# Substitutions in a minibinder against Coprothermobacter heat shock protein 15

The target was heat shock protein 15 from Coprothermobacter, or possibly one domain of it. The site spanned a basic loop, an adjoining helix and a neighboring stretch of strand and loop. The binder, an 81-residue helical protein, faced it with helices 1 and 2.

Target sequence: MRLDKFLKESGIIKRRTLAQRIIQAGYVKINGKLAKQSDPVKVDDMIEVDTPVAYTRYVVINVERPSKAELQERIKKTDDFS

Starting binder sequence: QSKEEARRFVRRNMRILRRIFRELIRKAKEAGDEEKAERLLELYLLAREELEDKVEDEDATLKTLAKAFRNVYKRIAEVLQ

All structures and effects on binding were computed, and none was tested experimentally. Each trial made substitutions in the best binder so far, called the reference, and was compared with it. The starting design was the first reference.

## The binder's two contact helices

In trial 1, binding of the target after E34P/L45V/R48P was predicted to deteriorate sharply. No reliable pose emerged. In the reference, binder E34 formed a salt bridge with target K68, and binder R48 hydrogen-bonded to target Y27. Proline can do neither and lacks the backbone NH that a helix relies on, so it may have been especially disruptive at position 48, well inside helix 2.

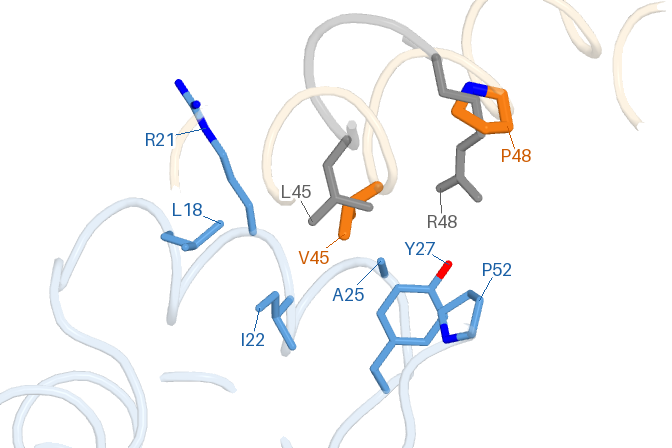
L45V and R48P near target L18, R21, I22 and Y27, with old side chains in gray, new ones in orange and target residues in blue. Throughout, dashed lines are the polar contacts of just the one model drawn; the text counts only contacts that most of the models share.

The computed verdict on R22Y/I25M/L46E, in trial 2, was greatly reduced binding. The model could not place this variant with confidence. Binder R22 and I25 had rested against target V53, and binder L46 against target R21. With all three changed together, the loss could not be traced to any one.

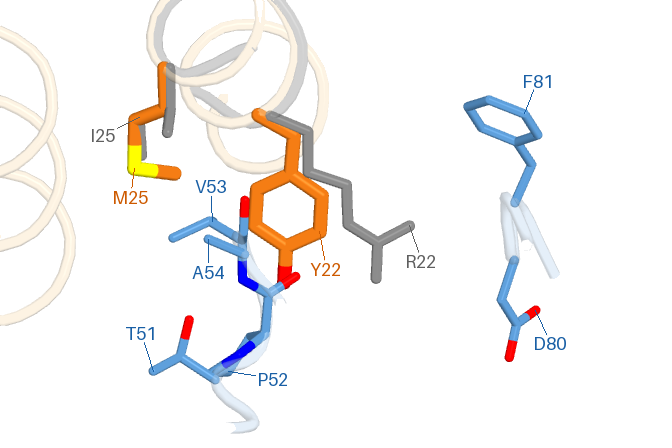
R22Y and I25M laid onto the reference pose, near target P52, V53 and A54.

For predicted binding, R22L/K29L/Y44W in trial 3 was inconsequential. The pose nevertheless shifted. Binder L22 lay against target P52, V53 and F81, but L29 lost the hydrogen bond to target T56, and W44 gave up the tyrosine's contacts with target P52 and V53. Other binder residues lost contacts too, while helix 2 gained some with target T17, L18 and R21. Gains and losses apparently balanced, and the reference was kept.

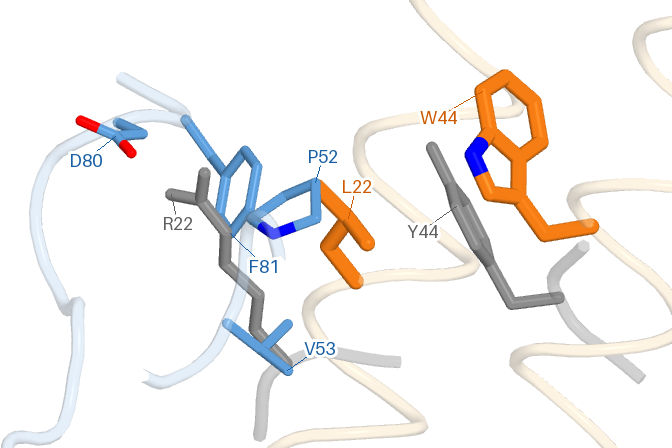
R22L and Y44W with target P52, V53, D80 and F81.

In trial 4, A6L/L45V/R48Q strengthened modeled binding. Binder V45 settled against target L18, which the leucine had only grazed, and Q48 preserved the hydrogen bond to target Y27. Position 6 remained outside the interface. A compact hydrophobic residue and a neutral hydrogen-bond partner may have suited this arginine-rich surface, although neither was tested alone. The presence of L45V here also pointed to the prolines as the likelier problem in trial 1. This variant became the reference.

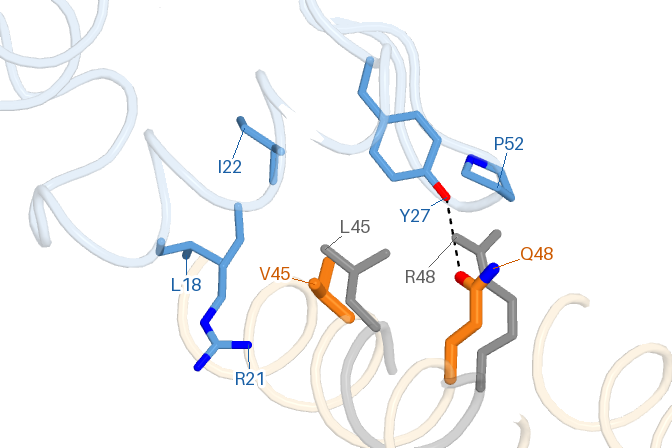
L45V and R48Q with target L18, R21, I22 and Y27.

R19V/E34P/V79I, in trial 5, was expected to weaken binding. Binder P34 lost the glutamate's salt bridge with target K68, whereas positions 19 and 79 had no lasting target contact before or after. The lost charge pair was the most visible explanation, though effects within the binder could not be excluded.

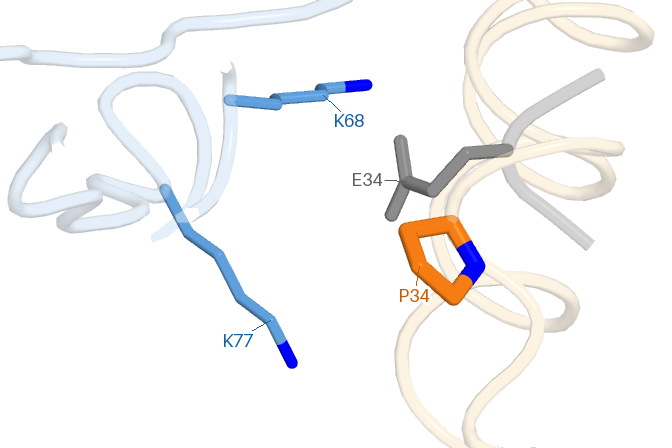
E34P with target K68 and K77.

## Around the target's basic loop

In trial 6, modeled binding after E35R/E38V/E42Q deteriorated markedly. The variant had no dependable pose. In the reference, binder E35 paired with target K14, E42 paired with target R15, and E38 hydrogen-bonded to the backbone of both. Removing three carboxylates and adding a positive charge probably destroyed the match to this basic loop.

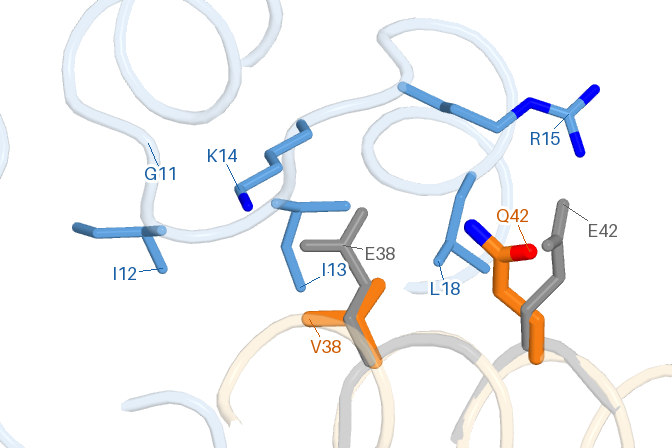
E38V and E42Q laid onto the reference pose, near target I13, K14, R15 and L18.

The verdict on R18Q/E35D, in trial 7, was improved predicted binding. Binder Q18 lay against target P52 and V53 as the arginine had, while the shorter D35 traded a salt bridge with target K14 for a glancing contact. These contacts did not explain the gain, although shedding a positive charge may have helped against a basic target. Both substitutions were carried into the new reference.

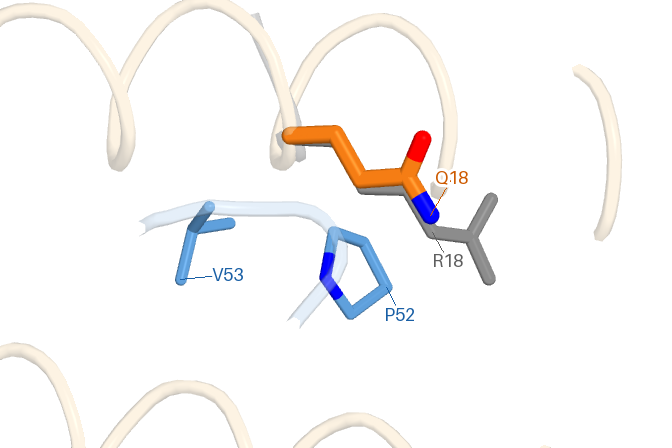
R18Q with target P52 and V53.

For computed binding, E38Y/R39Y/E42Q in trial 8 was very harmful. Binder Y38 still touched target I13, K14 and L18 and kept the backbone hydrogen bond to K14, but lost the one to R15. Binder Q42 stayed against target L18 without the salt bridge to R15, and Y39 made no lasting contact. Much of the packing survived, suggesting that the polar interactions with target R15 were what mattered.

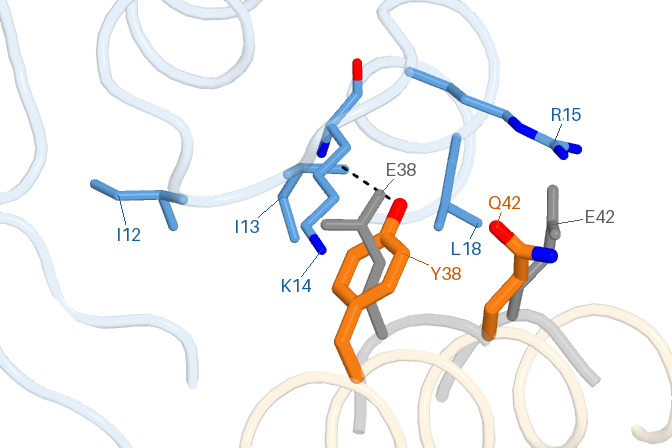
E38Y and E42Q with target I13, K14, R15 and L18.

In trial 9, D35E/V45H greatly weakened predicted binding. No convincing pose was found. D35E merely restored a residue present in earlier references, making histidine the likelier cause. Binder V45 now only brushed target R21, I22 and Y27, but a rigid, polar ring may have fitted poorly where leucine and valine had been accommodated.

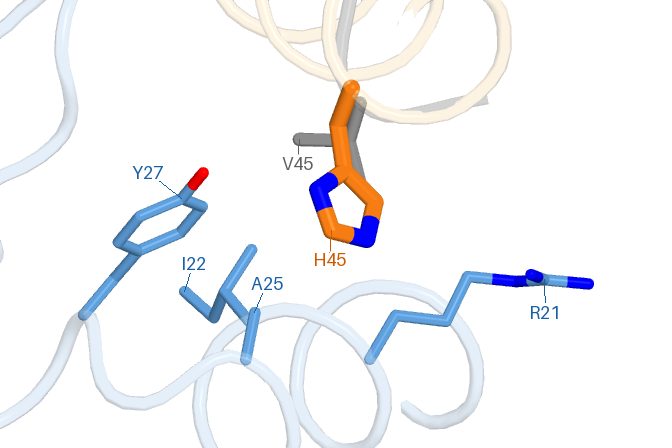
V45H laid onto the reference pose, near target R21, I22, A25 and Y27.

E34D/E38D/Y44F, in trial 10, was expected to weaken binding severely. Binder F44 retained the contacts with target P52 and V53, and position 34 lost only a marginal one with target K68. Binder D38, however, kept none of the glutamate's packing or backbone hydrogen bonds. Aspartate has the same charge but is one methylene shorter, so reach appeared to matter as well as charge.

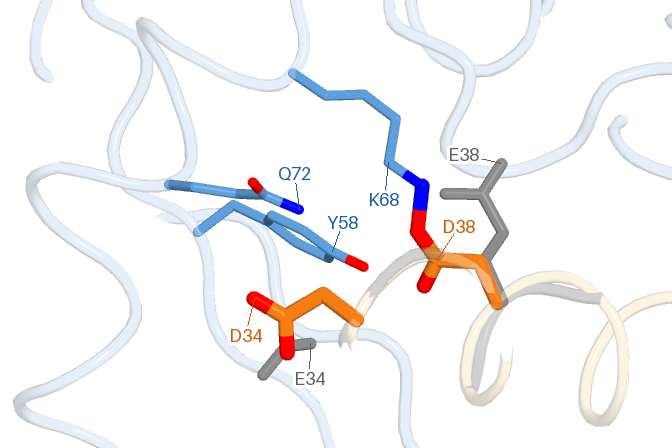
E38D and E34D, with the old binder laid onto the new pose, near target Y58, K68 and Q72.

In trial 11, predicted binding after R22E/E34M/E42R deteriorated steeply. The binder adopted a different pose. Binder E22 lost the arginine's contact with target V53 and its hydrogen bond to the backbone of target P52, and M34 made no stable contact. Binder R42 only skimmed target A25, whereas the glutamate had paired with target R15. Repulsion from that arginine plausibly contributed to the displacement.

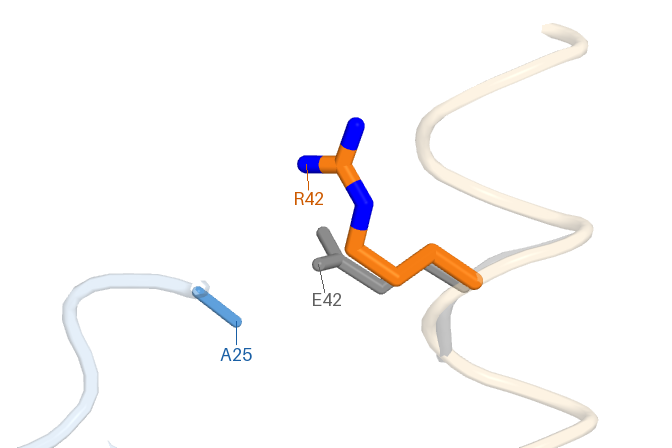
E42R near target A25, with the old binder laid onto the new pose.

The modeled verdict on R39K/E42Y/E49M, in trial 12, was much reduced binding. Binder Y42 hydrogen-bonded to the backbone of target I12 and K14, but the salt bridge to R15 was gone, and binder E38 lost several contacts. Binder M49 touched target R21 without the former salt bridge, while K39 lost a faint contact with target R15. The tyrosine seemed to have displaced E38, and the new contacts evidently did not make up for the losses.

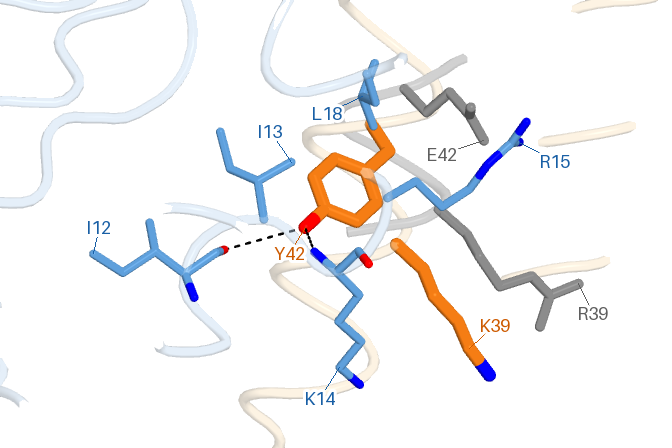
E42Y and R39K with target I12, I13, K14, R15 and L18.

## Target R21, the P52–V53 loop and the periphery

For predicted binding, L24N/K29R/L46T in trial 13 was beneficial. Binder T46 hydrogen-bonded to target R21, against which the leucine had simply rested. Binder E42 gained a salt bridge to the same arginine, and L41 gained contact with target I22. Position 24 stayed clear of the target, and position 29 exchanged one like-charged neighbor, target K77, for another, R74. The richer polar network around target R21 was a plausible source of the gain, though L46T was not isolated. This variant became the reference.

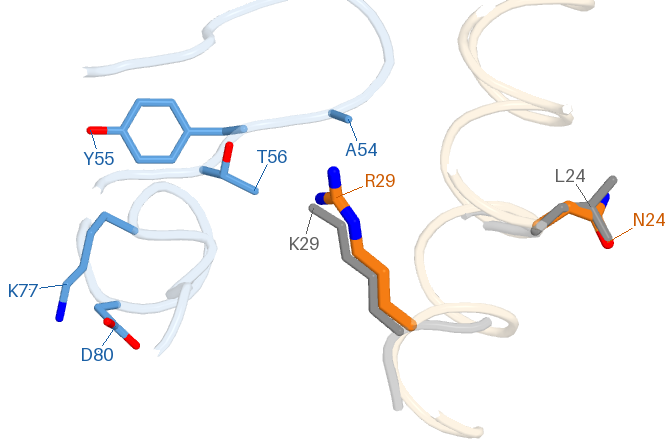
K29R and L24N with target A54, Y55, T56, K77 and D80.

In trial 14, D35E/L41Y/E49Q substantially weakened computed binding. The binder's position could no longer be assigned reliably. Binder L41 had nestled against target I22 and T51, where tyrosine may have been too bulky, and Q49 lacked the charge that had paired with target R21. Either seemed a likelier cause than the return to glutamate at position 35.

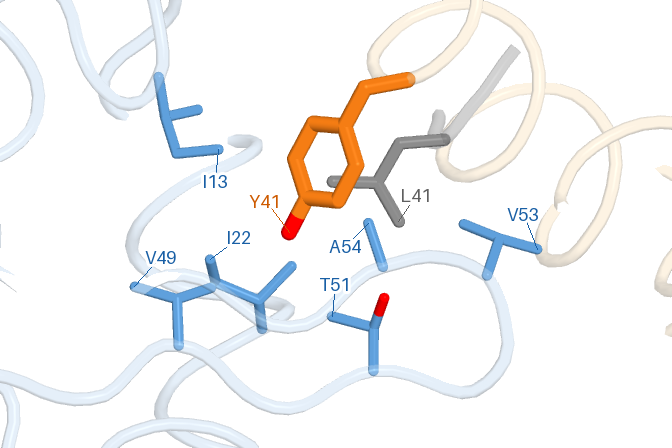
L41Y with target I13, I22, T51 and V53.

R19V/R22K/K67R, in trial 15, was expected to leave binding essentially as it was. Binder K22 kept the contact with target V53 but lost the hydrogen bond to the P52 backbone, which therefore appeared dispensable. Binder positions 19 and 67 did not engage the target. The reference was retained.

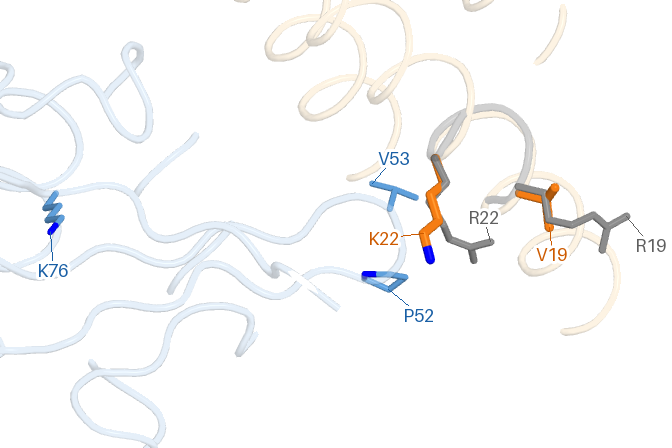
R22K and R19V with target P52, V53 and K76.

In trial 16, computed binding after R22G/E38K/E49T deteriorated greatly. No trustworthy pose was obtained. Glycine removed the side chain resting on target V53 and tends to destabilize helices, lysine reversed the charge facing target K14 and R15, and threonine could not form the salt bridge with target R21. Any of these could have contributed.

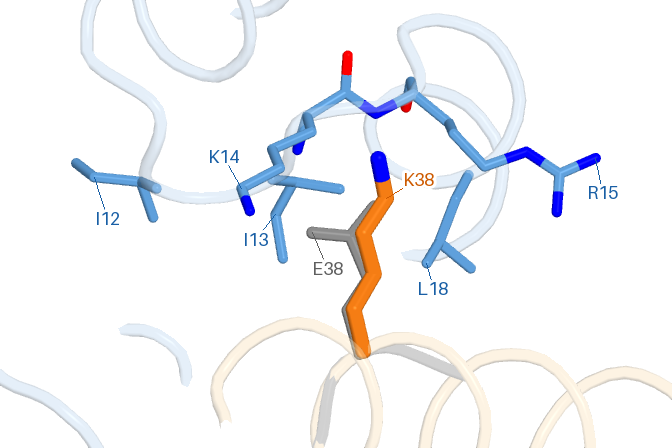
E38K laid onto the reference pose, near target I13, K14, R15 and L18.

The predicted verdict on R22K/E34P/E50K, in trial 17, was roughly unchanged binding. Binder K22 again kept target V53, position 50 made no contact, and V45 gained one with target L18. E34P had accompanied losses in trials 1 and 5, but binder E34 no longer engaged target K68 in this reference. Proline may thus have been tolerated because no salt bridge remained to lose. The substitutions were not adopted.

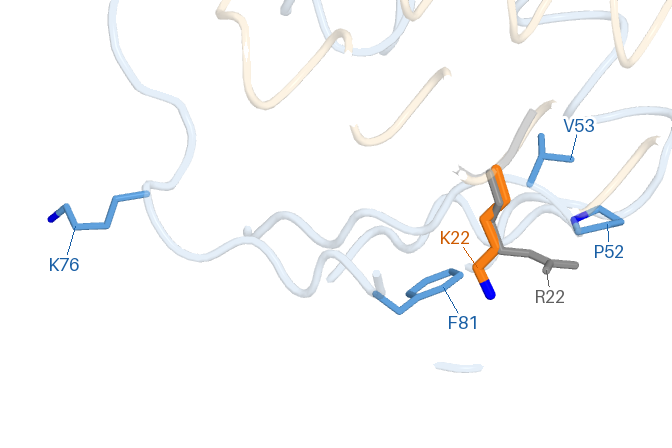
R22K with target P52, V53, K76 and F81.

For modeled binding, R11K/E56R/I76V in trial 18 made little difference. None of these binder positions held a target contact before or after, which probably explained why even a charge reversal was tolerated. The reference stayed in place.

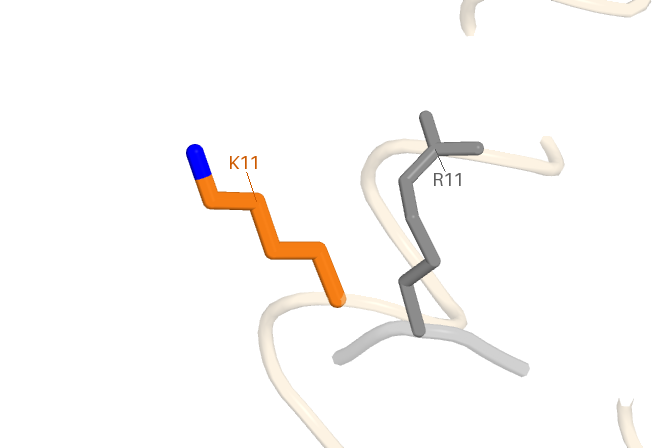
R11K, with no target residue near enough to be drawn.

## The resulting interface

The best design overall came from trial 13 and carried A6L/R18Q/L24N/K29R/E35D/L45V/L46T/R48Q. It was predicted to bind far better than the starting design, with a confidently modeled interface.

Final binder sequence: QSKEELRRFVRRNMRILQRIFRENIRKAREAGDEDKAERLLELYVTAQEELEDKVEDEDATLKTLAKAFRNVYKRIAEVLQ

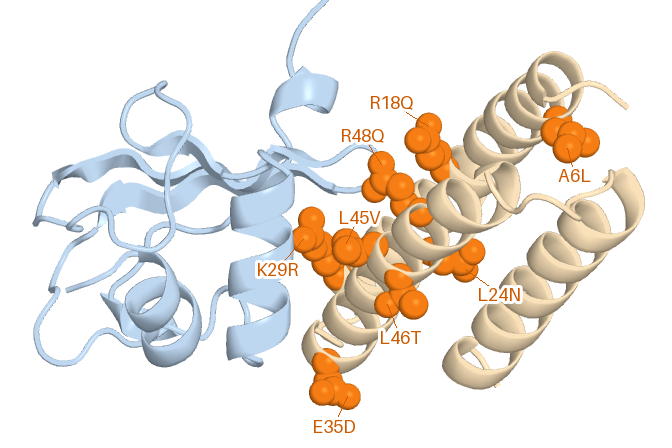
The whole final complex, with the target in pale blue, the binder in pale orange and side chains that differ from the start as orange spheres.

The predictions favored glutamates on helix 2 facing the target's basic surface. Binder E38 reached the backbone of target K14 and R15, E42 paired with target R15 and R21, and E49 paired with target R21. Every variant that replaced one of them was predicted to bind far worse, although each also carried other substitutions.

Beside these, the models favored modest aliphatic residues at binder positions 41 and 45, against target I22, T51 and R21. Neutral hydrogen-bond partners suited positions 46 and 48, with threonine meeting target R21 and glutamine meeting target Y27. Target P52 and V53 formed a nonpolar patch covered by binder Q18, F21, R22, I25 and Y44. Position 22 there accepted arginine, lysine or leucine, all of which offer an aliphatic surface.

The predictions argued against shortening E38, neutralizing or reversing the three key glutamates, placing rings at positions 41 or 45, and putting proline well inside helix 2.